Editing a minibinder against a Blastopirellula Hsp90 ATPase activator homologue

The starting design is an 83-residue helical minibinder that lays its second and third helices against the target, an Activator of Hsp90 ATPase homologue 1/2-like C-terminal domain-containing protein from Blastopirellula. All structures and changes in binding described here come from computation, not from experiment.

Target sequence: MSAANVNPEIDFQLTRIFDAPRELVYQAWTETPHLEQWWGPPGLSARVVKLDLQPGGVFHYAMKMPDRPEMFGKFVYREIEPNRMLTYVVSFSDAEEGITTHPFSPTWPQEMLSAVELFDEDGQTRVELWITPINASREQEQTFREGHQSMQQGYGGTLDQLEAYLAAL

Starting design: GVDRDALFERMKEAFEKAARDGDPPAWLALFQASGEIFSELREEGMSFKEAREMIRELYLELWDEFEEEEDEEDFERFRRRFR

Here is the predicted structure of the unmutated complex.
Amino acid sequence: MSAANVNPEIDFQLTRIFDAPRELVYQAWTETPHLEQWWGPPGLSARVVKLDLQPGGVFHYAMKMPDRPEMFGKFVYREIEPNRMLTYVVSFSDAEEGITTHPFSPTWPQEMLSAVELFDEDGQTRVELWITPINASREQEQTFREGHQSMQQGYGGTLDQLEAYLAAL
Amino acid sequence: GVDRDALFERMKEAFEKAARDGDPPAWLALFQASGEIFSELREEGMSFKEAREMIRELYLELWDEFEEEEDEEDFERFRRRFR
Repeated sequence: MSAANVNPEIDFQLTRIFDAPRELVYQAWTETPHLEQWWGPPGLSARVVKLDLQPGGVFHYAMKMPDRPEMFGKFVYREIEPNRMLTYVVSFSDAEEGITTHPFSPTWPQEMLSAVELFDEDGQTRVELWITPINASREQEQTFREGHQSMQQGYGGTLDQLEAYLAAL
Repeated sequence: GVDRDALFERMKEAFEKAARDGDPPAWLALFQASGEIFSELREEGMSFKEAREMIRELYLELWDEFEEEEDEEDFERFRRRFR
């Protein structure tokens, strides 16, 4: 994903540096044993239903809570450059990989294009996360834009989980 | 120490305000609150496992509180958002 495609008024961006080599950070994003330890909102555990790491392949996951209904999400991969970059379309889903709509947020985009880019930085890894709504109405784009601060705090917490996980390896 | 009741009330208010206002979506308000709380707990020295479990217990308590509400329609709307 190039900087020329970024729309700073709509797109969400977050940069973090991890004290780990780029290859390990890439593995953390692409391998089931890792994803199940850190992916998802703080306090929820991910369960990987399926992970098919290829263009057009699906990463289907559930957010676990004991004795409660699971929430599902999925990525549909687009571009994969090992140890360097992933792009994918993310959505909420049902247990059968169908894209779902939240009844309390009719204007939240159903699909978002995401990119994770990894850069070597003095023995550490700089991760650049980029997310933008696609196939979205102007109203859905506005709801997404208004959600930037909430996403900063939420994804910040998710990436804090990754940081803690990597430090414990 | 950590004041668990204060954290719960903070998470609950964030969810209820978002649900009333429709902006941000209530799930995103919870996502924000959990991220903020996680970072604060970590800054105070709580381990990754302890902080994650604390937040998980806050989610479970929030779920249980909505099960106790007399308005069955509101409870069904809550359950659908976390399905």

On the binder's second helix, Trp27 meets the target's Phe92, His102 and Trp108, while Leu28, Phe31, Gln32 and Phe38 follow the target helix running from Gly147 to Gln161. The binder's third helix crosses the target's loops at Pro42 to Leu44 and Met65 to Arg68. Every edit is made to the binder, on the current lead, meaning the best design so far.

Trial 1 changes isoleucine 55 to phenylalanine and arginine 83 to phenylalanine, and predicted binding is essentially unchanged. In the third helix, Phe55 keeps the target's Pro42 but gives up Gly43, while Phe83, at the chain's end, finds the target's Pro69. The gains and losses may cancel. The starting design remains the current lead.

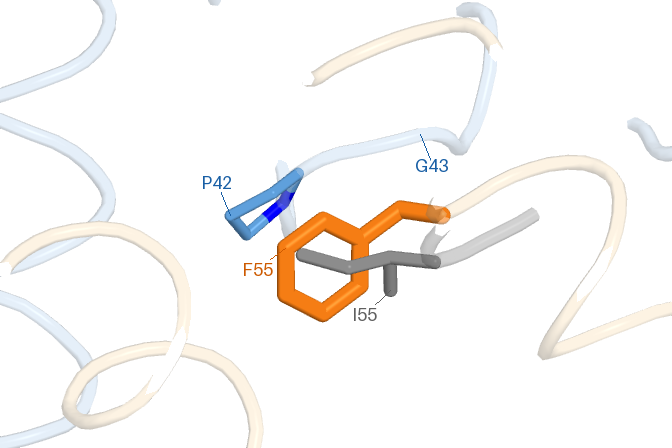
Isoleucine 55 to phenylalanine beside Pro42 and Gly43, with the old side chain gray, the new one orange and target residues blue. These views use one predicted model apiece and draw its polar contacts as dashes; the text goes by what most predictions agree on, which may be fewer bonds.

In trial 2, leucine 28 to tyrosine is predicted to weaken binding greatly. Leu28 nestles among the target's Trp108, Gly147, Ser150 and Met151, and with tyrosine there the complex cannot be modelled reliably. A long, rigid ring with a polar tip probably does not fit this largely nonpolar hollow. The edit is dropped.

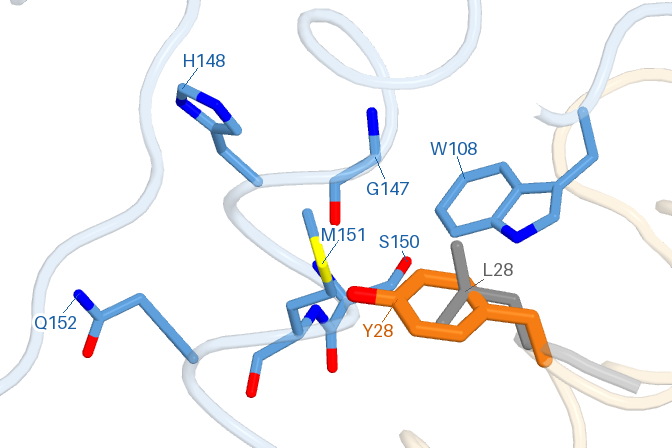
Leucine 28 to tyrosine, laid onto the earlier pose, near target Trp108, Gly147, Ser150 and Met151.

Trial 3, tyrosine 59 to valine, comes out behind in the prediction. From the third helix, Tyr59 reaches the target's Gly43, Leu44 and Met65, bridging two loops. Valine, apparently too short, makes no lasting contact, and the binder's Phe38 and Ile55 also lose the target's Pro42. Tyrosine stays.

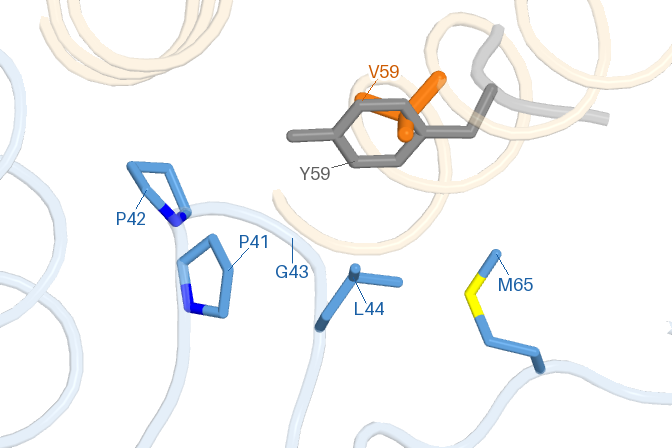
Tyrosine 59 to valine, with the target's Gly43, Leu44 and Met65.

With arginine 56 to alanine in trial 4, predicted binding is improved. Arg56 lies against the target's Gly43 and Pro66 without forming a salt bridge, and alanine retains only Gly43. The contacts alone do not explain the gain, but alanine favors a helix and may spare the cost of confining a flexible, unpaired charge. This design becomes the current lead.

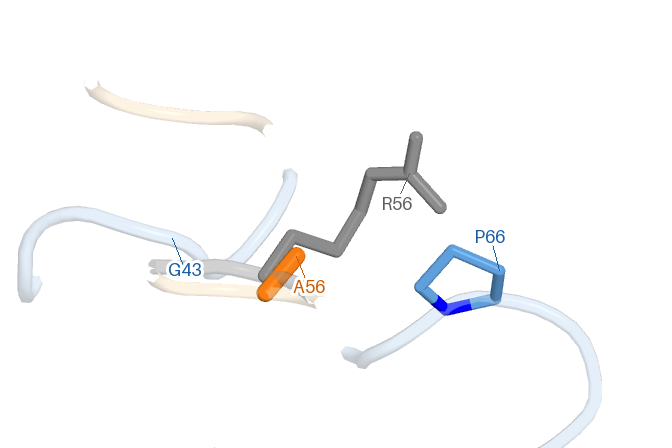
Arginine 56 to alanine, next to target Gly43 and Pro66.

Trial 5 turns phenylalanine 31 to isoleucine and underperforms badly in silico. Phe31 sits between the target's Pro41, Gly154 and Tyr155, and the variant has no dependable bound arrangement. Glycine leaves an open patch on a helix that a flat ring can cover, which branched isoleucine probably cannot do. Phenylalanine is retained.

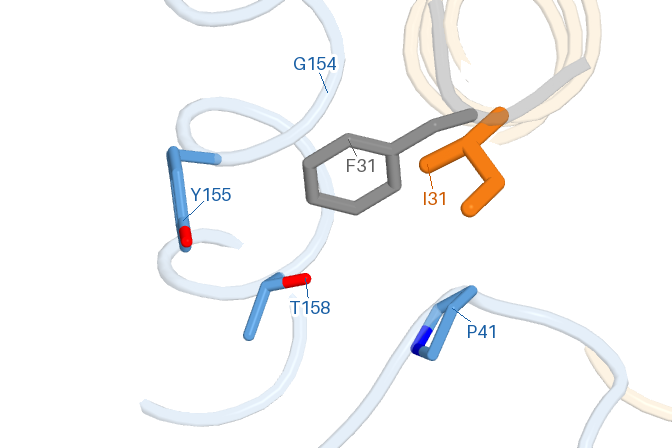
Phenylalanine 31 to isoleucine, overlaid on the earlier pose, with target Pro41, Gly154 and Tyr155.

Serine 34 to alanine, in trial 6, is predicted to be harmful. In the current lead, Ser34 on the second helix rests against the target's Pro42, which alanine only grazes. The binder shifts, parting its Pro25 from the target's Ser105 and its Trp27 from Phe92. Why a lost hydroxyl should move so much is unclear. The edit is not kept.

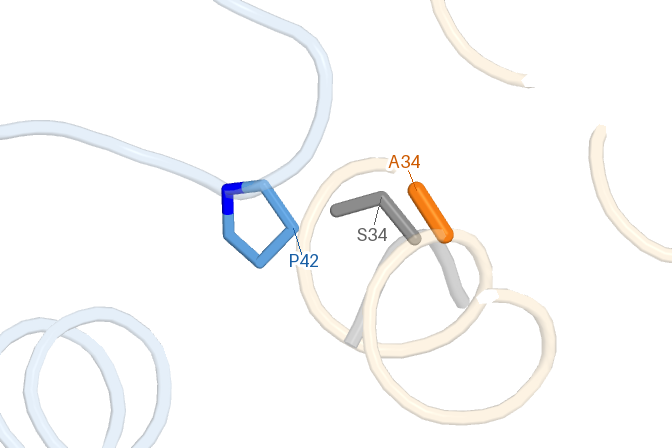
Serine 34 to alanine by target Pro42, with the old binder laid onto the new pose.

In trial 7, glycine 35 to glutamine reduces predicted binding. Gly35 just brushes the target's Pro42, Gln153 and Gly157. Glutamine presses against Pro42 and Gly157 and hydrogen bonds to the backbone of Gly154, but the binder moves, again losing the target's Ser105 and Phe92. The added bulk probably wedges apart helices that need to lie close, so glycine stays.

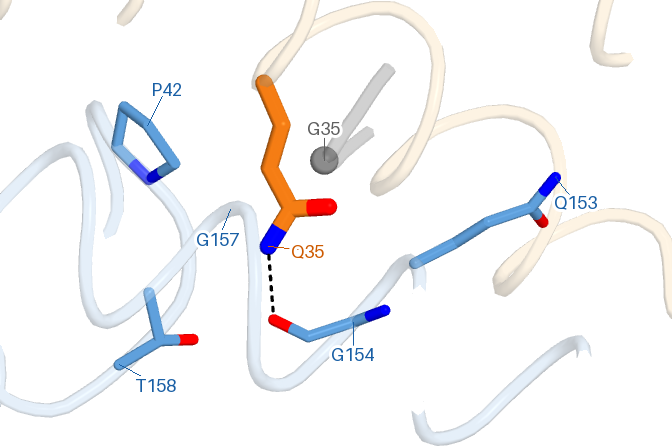
Glycine 35 to glutamine among target Pro42, Gln153, Gly154 and Gly157.

Trial 8 combines phenylalanine 31 to leucine with arginine 83 to phenylalanine, and comes out far behind in the prediction. Leu31 still touches the target's Pro41 and Gly154 but misses Tyr155, while Phe83 settles against the target's Pro69 and Met71. Neither edit is isolated, though trials 1 and 5 make the missing ring at 31 the likelier cause. Both are discarded.

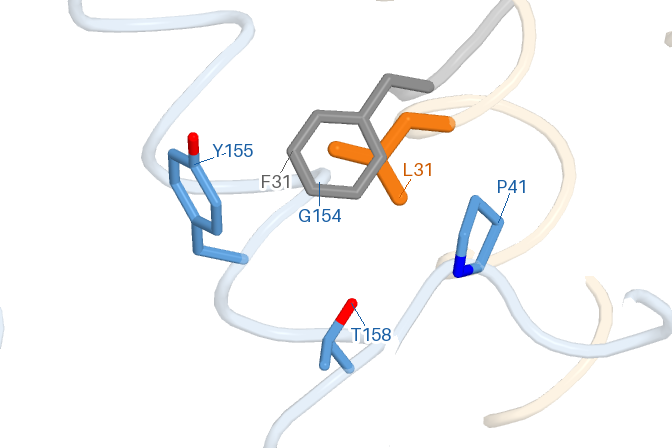
Phenylalanine 31 to leucine, with the target's Pro41, Gly154 and Tyr155.

Trial 9 makes glutamine 32 to histidine and tryptophan 63 to glutamine, which together are predicted to weaken binding sharply. His32 loses the hydrogen bond to the target's Ser150 and the contact with Gln153. In the third helix, Gln63 touches the target's Pro66, whereas tryptophan covered Arg68 and Pro69. The binder also shifts. Either edit could be responsible, and neither is carried forward.

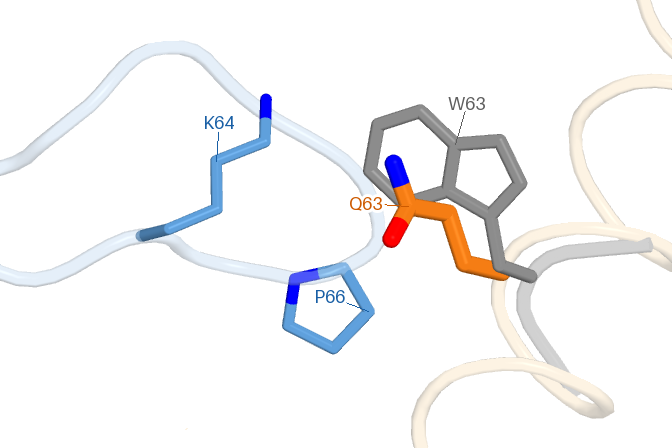
Tryptophan 63 to glutamine near target Lys64 and Pro66, with the old binder laid onto the new pose.

In trial 10, glutamate 36 to aspartate underperforms in silico. Both side chains lie against the target's Gln153, and the only contact lost is between the binder's Ser34 and the target's Pro42. That explains little, although aspartate's shorter reach and poorer fit to a helix may matter. The current lead stands.

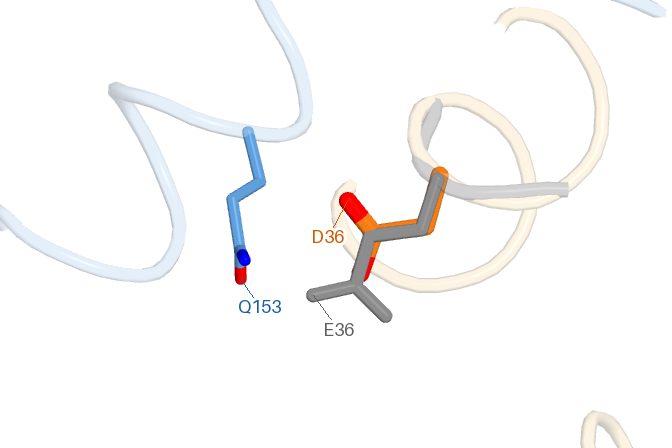
Glutamate 36 to aspartate beside target Gln153.

Trial 11 pairs arginine 52 to glycine with isoleucine 55 to tryptophan, and predicted binding is greatly reduced. In the current lead, Arg52 hydrogen bonds to the target's Gln161 and the backbone of Gln37 and Leu44, and Ile55 covers Pro42 and Gly43. The variant cannot be placed on the target with any certainty. Glycine may loosen the third helix, tryptophan may crowd the target's loop, or both. The pair is dropped.

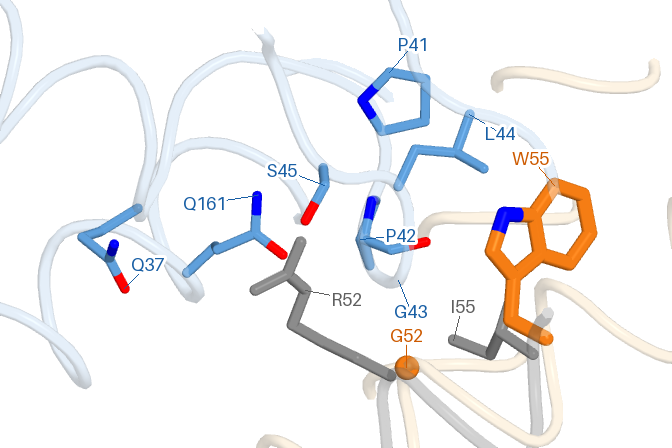
Arginine 52 to glycine and isoleucine 55 to tryptophan, with target Gln37, Pro42, Gly43, Leu44 and Gln161.

Phenylalanine 82 to histidine, in trial 12, is predicted to be harmless but no real help. Phe82, in the binder's tail, only skims the target's Pro69, Glu70 and Met71, and histidine holds no persistent contact, so there seems to be little to lose. The current lead is unchanged.

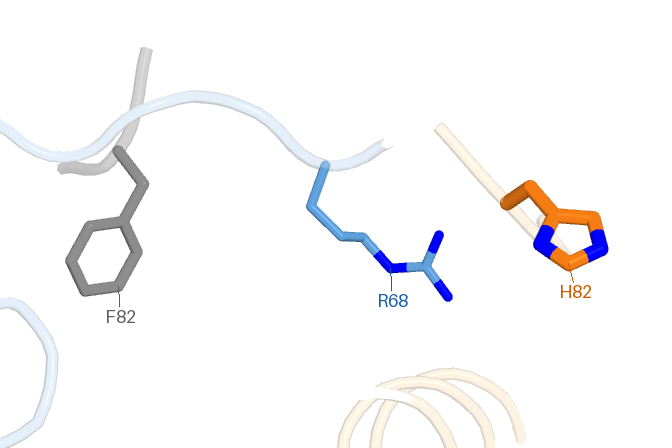
Phenylalanine 82 to histidine, with target Arg68 and the old binder laid onto the new pose.

Trial 13, glutamine 32 to glycine, outperforms the current lead in silico. The hydrogen bond to the target's Ser150 disappears, and glycine only lightly meets Ser150, Gln153 and Gly154. However, the binder's Glu36 now hydrogen bonds to the target's Gln153, Phe38 reaches Gly157, and Glu67 forms a salt bridge with Arg68. Removing the side chain may let the helices settle together, which bulky histidine in trial 9 would not allow. This becomes the current lead.

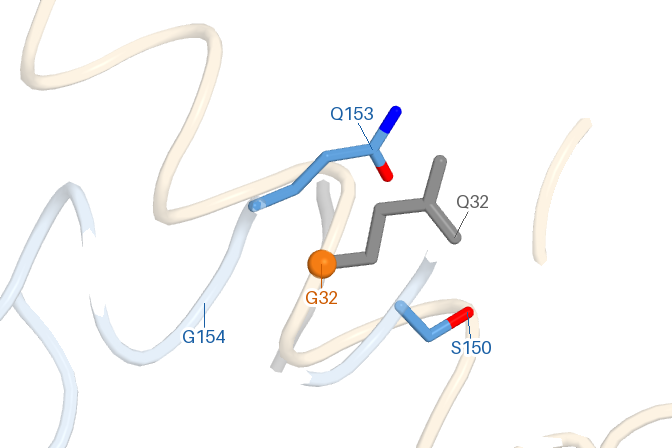
Glutamine 32 to glycine, facing target Ser150, Gln153 and Gly154.

In trial 14, serine 39 to arginine and arginine 52 to aspartate are together predicted to strengthen binding. Arg39 replaces a hydrogen bond to the target's Asp160 with a salt bridge, despite lying near the target's positive Arg16. Asp52 trades hydrogen bonds to the target's Leu44 backbone and Gln161 for one to the backbone of Gly43, and the binder's Phe48 gains the target's Trp38. The credit cannot be divided, but arginine at 52 is evidently dispensable in this setting. Both edits enter the current lead.

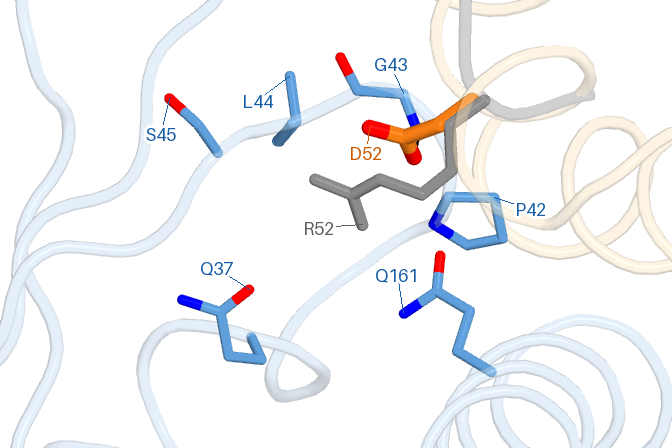
Arginine 52 to aspartate, with the target's Gly43, Leu44 and Gln161.

Trial 15, proline 24 to alanine, leaves predicted binding about level. In the loop before the second helix, Pro24 grazes the target's Glu146, Gly147 and Ser150, and alanine still grazes the first two. Such light contact probably contributes little. The edit is not adopted.

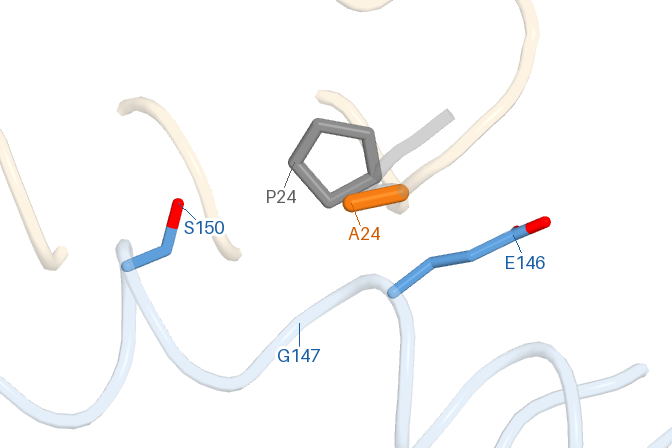
Proline 24 to alanine near target Glu146, Gly147 and Ser150.

Trial 16 changes glycine 22 to serine and proline 25 to isoleucine, and comes out behind in the prediction. Ser22 adds a hydrogen bond to the target's Glu146, while Ile25 leaves Ser105 and Thr143 for Glu146 and Gly147. The binder's Trp27 loses the target's Phe92. Glycine and proline both shape loops, so either replacement could disturb the entry to the second helix. Neither is kept.

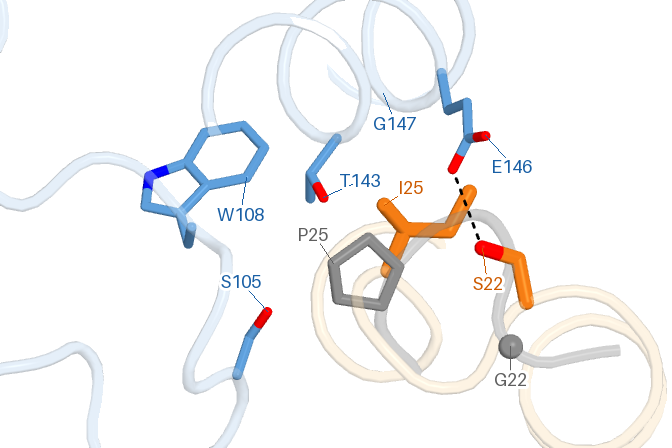
Proline 25 to isoleucine and glycine 22 to serine, with target Ser105, Thr143, Glu146 and Gly147.

In trial 17, proline 25 to isoleucine with leucine 28 to tyrosine is predicted to be very harmful. The binder shifts, and Tyr28 leaves the target's Trp108 and Gly147 to lie on Ser150, Met151 and Gly154. Ile25 moves in against the target's His102, Trp108, Gly147 and Ser150, and the binder's Trp27 again loses Phe92. Trial 2 suggests that tyrosine could account for the drop, though isoleucine may contribute. Both edits are dropped.

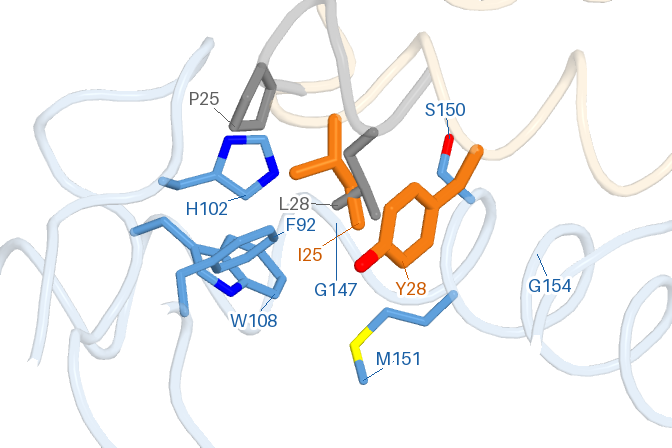
Proline 25 to isoleucine and leucine 28 to tyrosine, with target Phe92, His102, Trp108, Gly147, Ser150, Met151 and Gly154.

The best design overall is that of trial 14, carrying Gly32, Arg39, Asp52 and Ala56. It comes out far ahead of the start in the prediction, and its interface is modelled with confidence.

Final design: GVDRDALFERMKEAFEKAARDGDPPAWLALFGASGEIFRELREEGMSFKEADEMIAELYLELWDEFEEEEDEEDFERFRRRFR

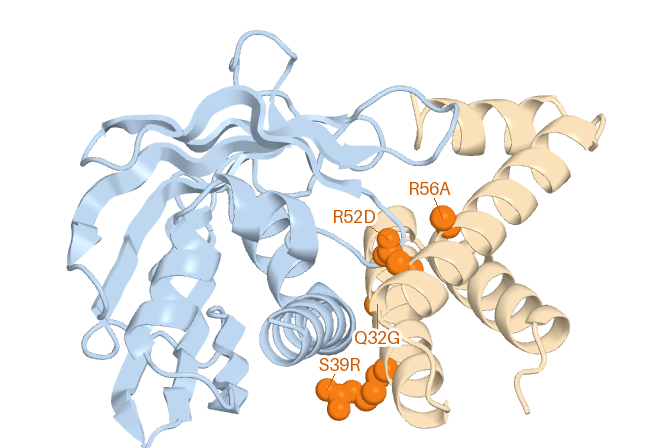
The final complex, with the target pale blue, the binder pale orange and side chains that differ from the start as orange spheres.

The predictions favor a binder anchored by well-fitted hydrophobic side chains: leucine at 28 beside the target's Trp108 and Met151, an aromatic ring at 31 over Gly154 and Tyr155, and a long aromatic at 59 spanning Leu44 and Met65. The binder's Trp27, Phe38 and Phe48 add further cover, though none was edited. Where the binder passes close to the target, small residues are favored: glycine at 32 and 35, and alanine at 56. Among polar positions, the predictions prefer serine at 34, glutamate at 36 facing the target's Gln153, and, tested only as a pair, arginine at 39 facing Asp160 with aspartate at 52 facing Gly43.

They disfavor tyrosine at 28, aliphatic replacements at 31, valine at 59 and bulk at 35, and they give no encouragement to replacing Pro25 or Trp63, each changed only alongside another edit. Position 24 and the tail appear to matter little. A new hydrogen bond does not ensure better predicted binding, especially when the binder's Trp27 is drawn away from the target's Phe92, a loss that recurs among the designs that fall behind.